# Side-chain substitutions in a minibinder against thiamine-phosphate pyrophosphorylase

The target is thiamine-phosphate pyrophosphorylase from Pseudomonadota, an enzyme of thiamine biosynthesis. Its site is a largely helical surface where arginines lie among leucines and alanines, and the 81-residue binder meets it with helices 1 and 3. All structures and binding effects described here are predictions, and none of the binders has been made or assayed.

Target sequence: MRARHPDRWLMTDERQGEALWRALERLPRGGGIVFRHHATPTPERARLFARVAAVARRRGLVLVRAGAPRFRGERGRHGRRGPGLVTWPAHTRREAIAGFRAGATLVFVSPVFATRSHPGARALGPLRAAAIARGLPVAAIALGGVDERRYHRRLRALGFAGYAAIDAWGRPTG

Starting binder sequence: DDDDDEEERAAAREQGADILELLRERGPFSPGELAEIREKIEKMAQNPELFFRLLQAVVAWLASGFSEEGLRAVMRLLSQV

Co-folded model of the target and the binder:
Amino acid sequence: MRARHPDRWLMTDERQGEALWRALERLPRGGGIVFRHHATPTPERARLFARVAAVARRRGLVLVRAGAPRFRGERGRHGRRGPGLVTWPAHTRREAIAGFRAGATLVFVSPVFATRSHPGARALGPLRAAAIARGLPVAAIALGGVDERRYHRRLRALGFAGYAAIDAWGRPTG
Amino acid sequence: DDDDDEEERAAAREQGADILELLRERGPFSPGELAEIREKIEKMAQNPELFFRLLQAVVAWLASGFSEEGLRAVMRLLSQV
């Protein structure tokens, strides 16, 4: 699969609550979703996934799943090998190489900037983040404290193919 | 238009600051040398093609594990201004 990849990604999280639905409507058409919700029990997780998949179908969004089990409507998976699109989280170059070897075509490099999700975790900064996937035949997606402004000002010229966010898509404008 | 020009200038300033901070952290430079490097980076930011080459050299230096060869490539570009 050498087709264009989504360049704007939503990472889902239970803490989003109703902001999830606002985020799904703000993501550009052709955008991507990494469905996570690991703490949600499987029956409820499946129902939530089905609702997200319906929005993804309507809006032309690419939906991938983190974790298990598989759900109807996913286009691929995050952090696991398998059929369809493989995306991969990486904080280090070793992890990015492991993702490439596992069949990933997209590597989500994180955290680029400090985030409230992981206070105290060391941010990579733009230059170190750009180096993580350099030279690998993968597209690099920046994650961690990234929004549209930061992407354009700090990241685009460094060779990132796009960015992913948990909160930026659901944040009130203003 | 004017908004695009401001965005480009702001991006170059932020990228230049990122480069300078990395050189401060990992390079063998005195504060006086860093002041000179800052001025060179600011001059290079006025030439988009040259600045893009600087960005790529800095990322390559990082990716090499901060190799001496990588730093020399960065410094060669800075010497062009």

The site spans target residues Pro126 to Arg134 and Arg149 to Leu158; residues numbered 81 or lower are the binder's. Each trial modifies, and is compared with, the reference: the best design so far, initially the starting binder.

## Trial 1: Gln15→Leu/Ala60→Leu/Leu62→Tyr

Binder Gln15 grazes target Arg153 and Ala157, Ala60 grazes Arg134, and Leu62 rests against Leu127, Arg128 and Ala131. The variant underperforms in silico and is set aside. Leu15 meets Arg154 and Leu60 meets Arg134, while Tyr62 hydrogen-bonds to Arg128 but leaves Leu127. Losing that nonpolar contact may outweigh the gains.

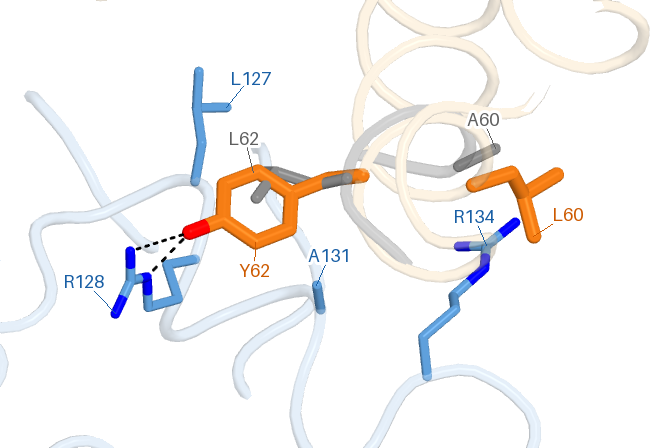
Leu62→Tyr and Ala60→Leu beside target Leu127, Arg128, Ala131 and Arg134, with old side chains gray, new ones orange and target residues blue. Here and below, any dashes link polar atoms that lie close in one sampled model; some don't hold up in repeat predictions, and the text doesn't count them.

## Trial 2: Ala10→Ile/Gln15→Met/Phe51→Leu

Binder Ala10 lies against target Arg153, Gln15 skims Arg153 and Ala157, and Phe51 has no consistent target contact. The predicted effect is positive, and all three substitutions enter the reference. Ile10 retains Arg153, Met15 settles onto Ala157, Leu51 stays off the interface, and binder Glu7 gains a salt bridge to Arg153. Better nonpolar coverage is a plausible cause, though no substitution can be credited individually.

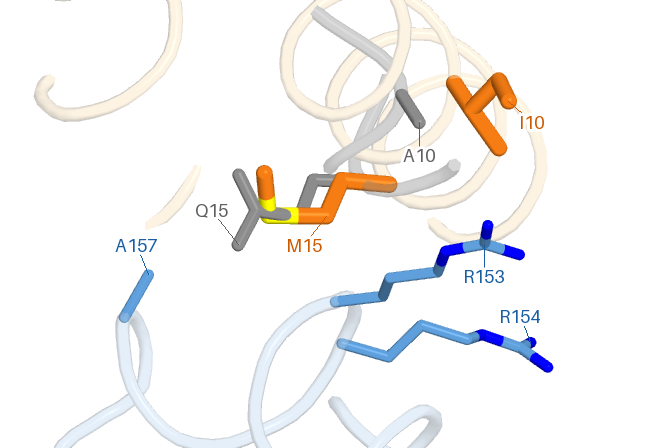
Gln15→Met and Ala10→Ile with target Arg153, Arg154 and Ala157.

## Trial 3: Glu7→Leu/Met15→Phe/Arg26→Trp

Binder Glu7 forms a salt bridge with target Arg153, Met15 covers Ala157, and Arg26 sits near the similarly charged Arg128. This combination underperforms by a wide margin in silico. Leu7 and Trp26 make only glancing contacts, Phe15 shifts to Arg154 and Leu158, and Ile10 loses Arg153. Although Glu14 gains a salt bridge to Arg154, the weakened hold on Arg153 and Ala157 may matter more.

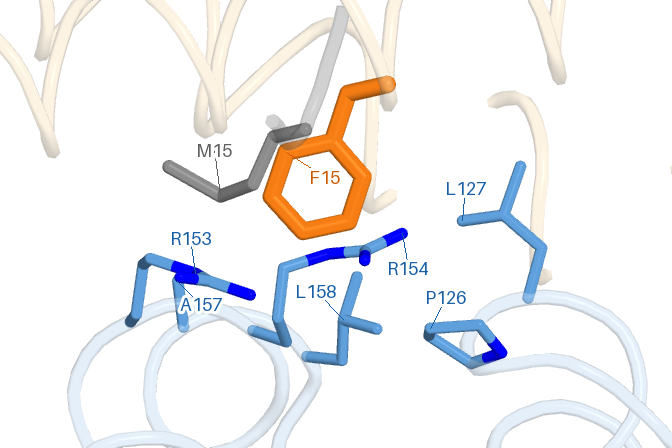
Met15→Phe with target Arg153, Arg154, Ala157 and Leu158.

## Trial 4: Glu7→Leu/Glu14→Gln/Phe52→Leu

Binder Glu7 and Glu14 both pair with target Arg153, and Phe52 brushes Ala157. The predicted effect is strongly negative. Leu7 turns to Arg149, Gln14 keeps only its contact with Arg154, and Leu52 remains peripheral; Ile10 and Leu22 also lose their partners. Removing the negative charge around Arg153 is a likely cause.

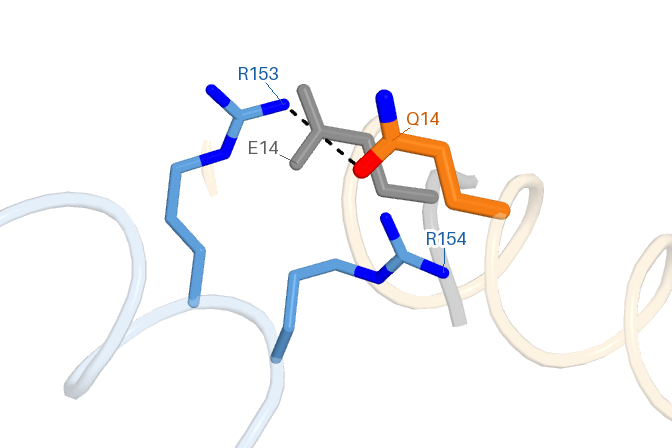
Glu14→Gln with target Arg153 and Arg154.

## Trial 5: Ala11→Ser/Leu22→Thr

Binder Ala11 contacts target Arg153, and Leu22 contacts Leu127. The variant outperforms in silico and becomes the reference. Ser11 adds a hydrogen bond to the Arg153 backbone, and Thr22 still reaches Leu127. Binder Leu55 and Val58 now touch Leu127 and Gln56 hydrogen-bonds to Arg134, while Asp18 leaves Leu127 and Glu25 loses its salt bridge to Arg128. The small hydroxyl may anchor helix 1, and the shorter threonine may let helix 3 approach.

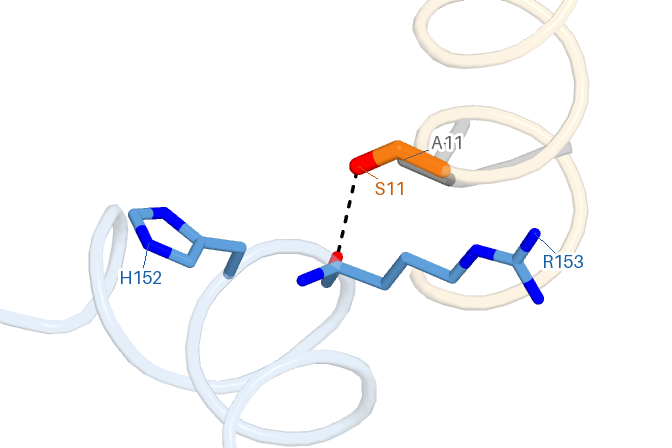
Ala11→Ser with target His152 and Arg153.

## Trial 6: Glu7→Asp/Glu14→Leu/Gln56→Met

Binder Glu7 and Glu14 form salt bridges with target Arg153, while Gln56 hydrogen-bonds to Arg134. The predicted effect is negative and large. Asp7 preserves its salt bridge, but Leu14 only lies against Arg154, Met56 moves to Leu158, and Thr22 loses Leu127. Nonpolar side chains appear to be poor replacements for these polar partners of arginine.

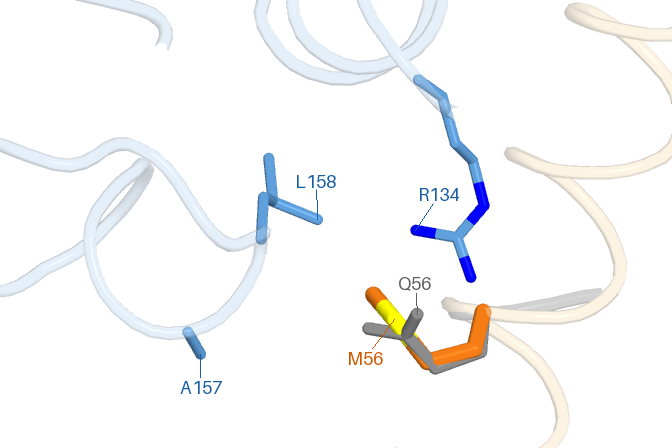
Gln56→Met with target Arg134, Ala157 and Leu158.

## Trial 7: Ser11→Tyr

Binder Ser11 nestles against target Arg153 and hydrogen-bonds to its backbone. In silico, tyrosine underperforms severely. It still touches Arg153, but the hydrogen bond disappears, and Glu7, Thr22 and Leu62 lose packing against Arg153, Leu127 and Arg128, respectively. The ring is probably too bulky for so close an approach.

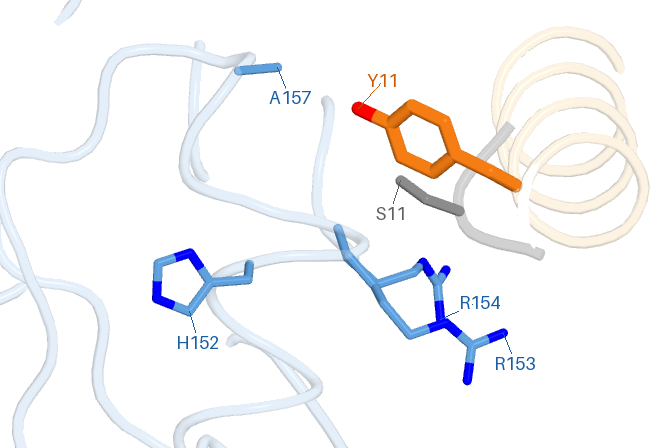
Ser11→Tyr with target His152, Arg153, Arg154 and Ala157.

## Trial 8: Asp18→Glu/Arg26→Leu/Gln56→Asn

Binder Asp18 touches target Pro126 and pairs with Arg154, Arg26 lies near Arg128, and Gln56 hydrogen-bonds to Arg134. The variant markedly underperforms in silico. Glu18 keeps its partners and adds Leu127, Leu26 meets Arg128, and Asn56 retains the hydrogen bond. These local contacts do not explain the decline, but Glu7's separation from Arg153 may contribute.

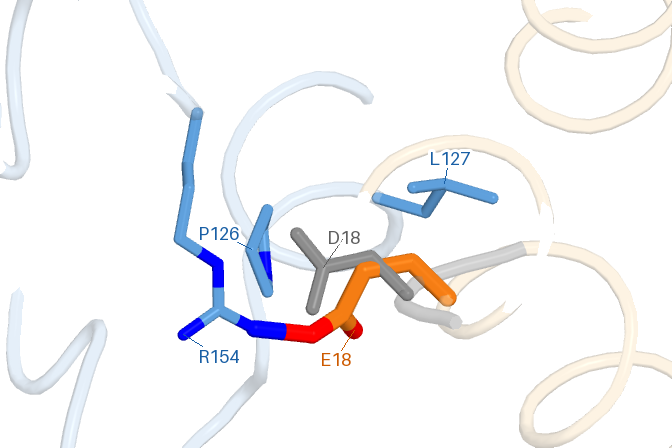
Asp18→Glu with target Pro126, Leu127 and Arg154.

## Trial 9: Ile19→Val

Binder Ile19 makes only marginal contact with target Leu127. The predicted effect is positive, so Val19 is carried forward. Valine is equally marginal, and binder Leu55 loses Leu127, leaving the gain unexplained by contacts. A slightly smaller nonpolar side chain may fit better within the binder itself.

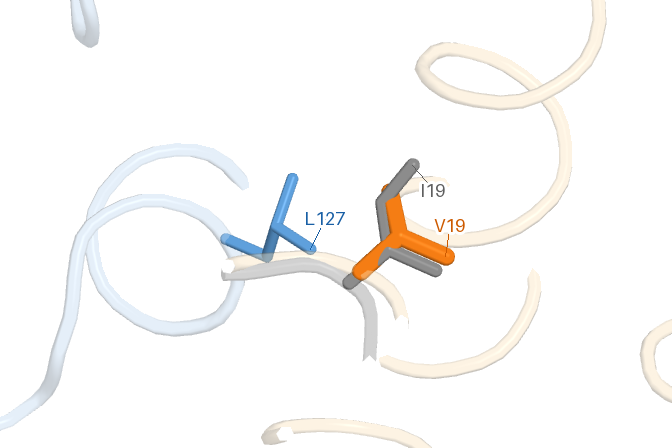
Ile19→Val with target Leu127.

## Trial 10: Arg26→Gln

Binder Arg26 lies against target Arg128, bringing positive charges together. The predicted effect is neutral, and the reference keeps arginine. Gln26 maintains the contact without the charge, suggesting that repulsion here costs little, perhaps because water screens it.

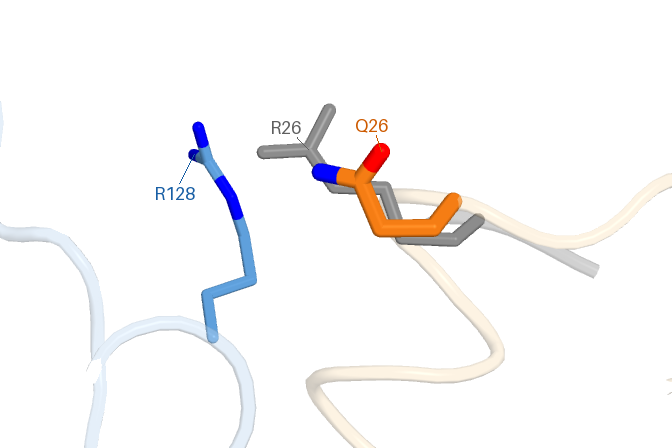
Arg26→Gln with target Arg128.

## Trial 11: Glu14→Asp/Met15→Ile

Binder Glu14 pairs with target Arg153 and leans on Arg154, while Met15 covers Ala157. A large negative effect is predicted. Asp14 still touches Arg154 but forms no salt bridge, Ile15 only skims Arg153 and Ala157, and Glu7 loses packing against Arg153. Both replacements are shorter, so insufficient reach could be responsible.

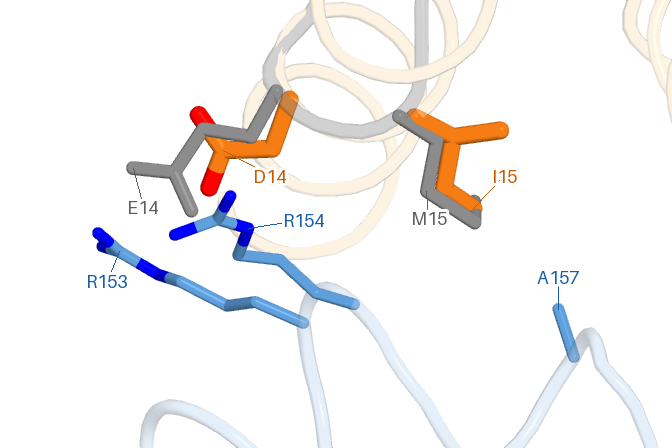
Glu14→Asp and Met15→Ile with target Arg153, Arg154 and Ala157.

## Trial 12: Ser11→Thr/Glu14→Gln/Leu62→Arg

Binder Ser11 and Glu14 engage target Arg153 through its backbone and side chain, respectively, and Leu62 rests on Leu127 and Arg128. The variant underperforms heavily in silico. Its placement on the target is too uncertain to assign contacts. Branching at position 11, lost negative charge at 14 and added positive charge near Arg128 could each contribute.

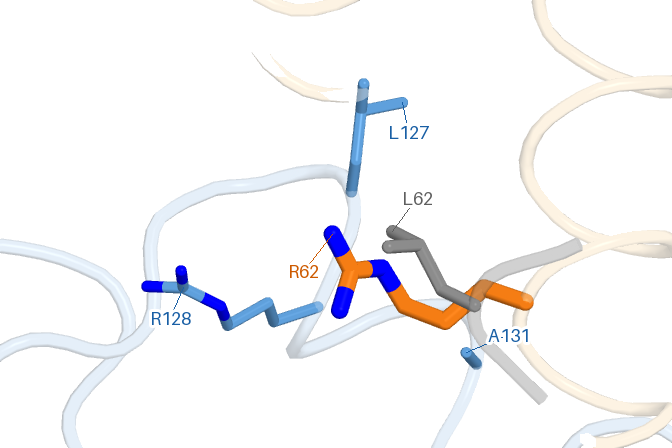
Leu62→Arg with target Leu127, Arg128 and Ala131.

## Trial 13: Val19→Leu/Thr22→Leu/Val59→Phe

Binder Val19 grazes target Leu127, Thr22 rests on it, and Val59 sits among Leu127, Ala130, Ala131 and Arg134. The predicted effect is sharply negative. Both new leucines contact Leu127, Leu22 also reaches Arg128, and Phe59 trades Ala131 for Leu158. Glu25 regains its salt bridge to Arg128, but Leu62 loses Leu127 and Arg128, suggesting that the added bulk crowds this patch.

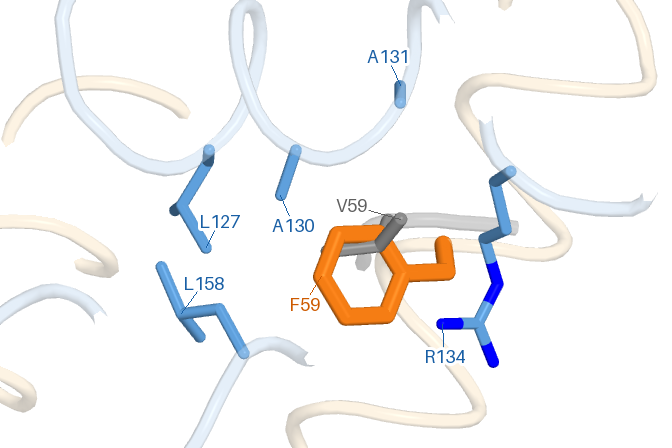
Val59→Phe with target Leu127, Ala130, Ala131, Arg134 and Leu158.

## Trial 14: Met15→Val

Binder Met15 extends to target Ala157. Valine underperforms substantially in silico. It misses Ala157 and only brushes Arg153 and Arg154. This isolated substitution supports a need for methionine's long, flexible, nonpolar chain, although valine's low helix propensity may also count.

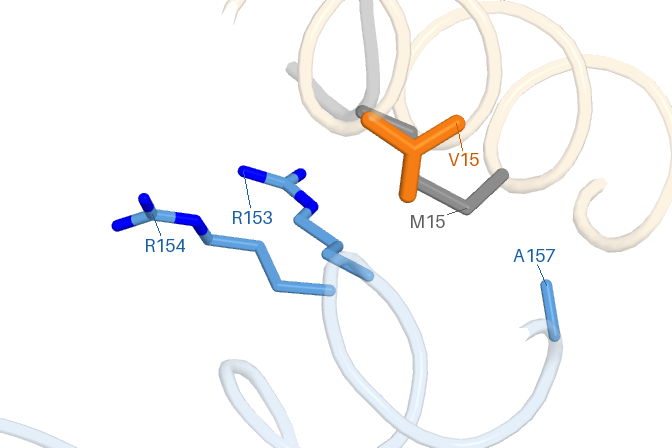
Met15→Val with target Arg153, Arg154 and Ala157.

## Trial 15: Asp18→Phe/Leu55→Tyr

Binder Asp18 contacts target Pro126 and forms a salt bridge with Arg154, while Leu55 meets Leu158. The predicted effect is strongly negative, and no reliable binding arrangement emerges. Phenylalanine cannot form the salt bridge, and either ring may be too large for its position.

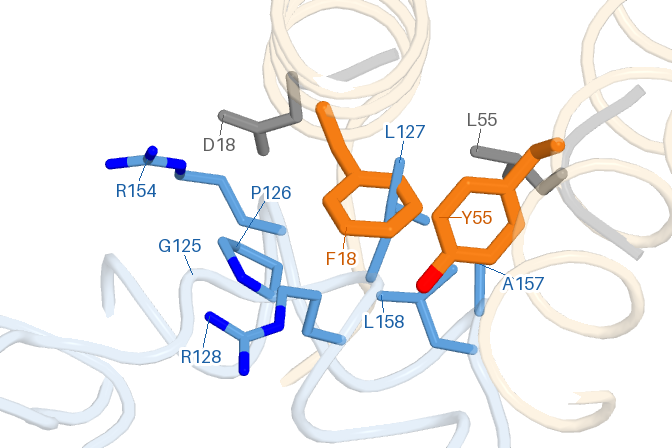
Asp18→Phe and Leu55→Tyr overlaid on the reference pose, with target Pro126, Leu127, Arg154 and Leu158.

## Trial 16: Val19→Ser

Binder Val19 lies at the edge of target Leu127. Serine underperforms by a large margin in silico, and the binder's position becomes uncertain. Since valine hardly contacts the target, its nonpolar bulk may instead support the binder's fold, a role that a small polar residue would fill poorly.

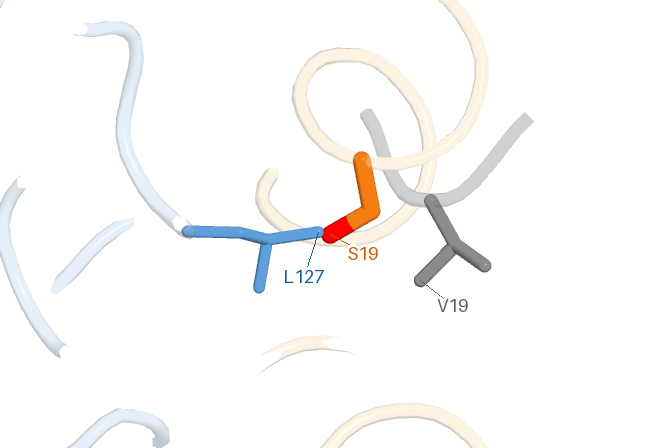
Val19→Ser overlaid on the reference pose, with target Leu127.

## Trial 17: Glu7→Asp/Ser11→Ala/Phe52→Tyr

Binder Glu7 pairs with target Arg153, Ser11 hydrogen-bonds to that residue's backbone, and Phe52 skims Ala157. The predicted effect is large and negative. Asp7 pairs with both Arg149 and Arg153, Tyr52 rests on Ala157, and Gln56 hydrogen-bonds to the Ala157 backbone. However, Ala11 lacks serine's hydrogen bond, Glu14 loses its salt bridge, and Met15 leaves Ala157. These losses along helix 1 probably outweigh the additions.

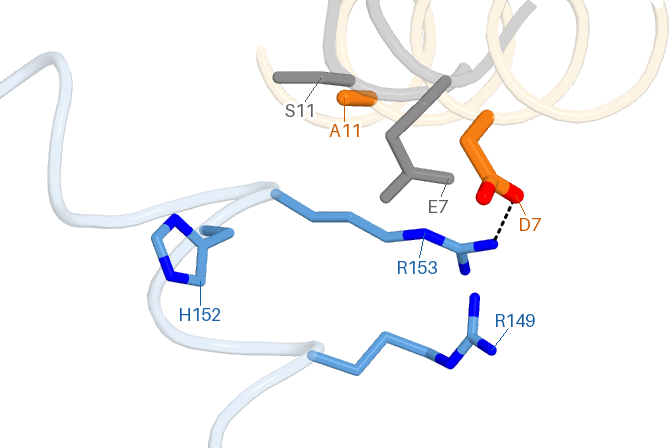
Glu7→Asp and Ser11→Ala with target Arg149, His152 and Arg153.

## The final design

The best design overall is the reference established in trial 9, carrying Ala10→Ile/Ala11→Ser/Gln15→Met/Ile19→Val/Leu22→Thr/Phe51→Leu. It far outperforms the starting binder in silico, and its interface is predicted with confidence.

Final binder sequence: DDDDDEEERISAREMGADVLETLRERGPFSPGELAEIREKIEKMAQNPELLFRLLQAVVAWLASGFSEEGLRAVMRLLSQV

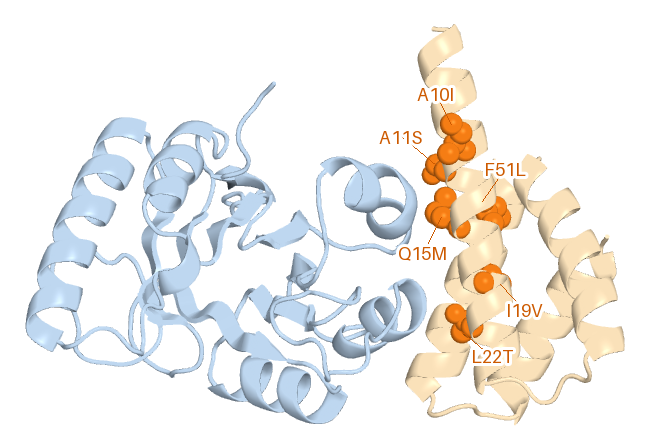
The final complex, with the target pale blue, the binder pale orange and side chains that differ from the start as orange spheres.

## What the target wants from a binder

On helix 1, the predictions favor acidic partners for the target's arginines: Glu7 and Glu14 for Arg153, and Asp18 for Arg154. Ile10 lies against Arg153, while position 11 suits a small hydroxyl that can reach its backbone. Position 15 favors a long, flexible nonpolar chain reaching Ala157. Position 19 favors valine despite little target contact, and Thr22 suffices against Leu127.

On helix 3, the favored design uses aliphatic side chains: Leu55 against target Leu158, and Val58, Val59, Leu62 and Ala63 across Leu127, Arg128, Ala130, Ala131 and Arg134. Gln56 supplies a hydrogen bond to Arg134.

Single substitutions argue most directly against tyrosine at 11, valine at 15 and serine at 19, while removing the charge at 26 brings no predicted benefit. Evidence from combined substitutions is less specific, but disfavors neutralizing the acidic residues, shortening Glu14, and placing aromatic rings or positive charge on the patch around Leu127.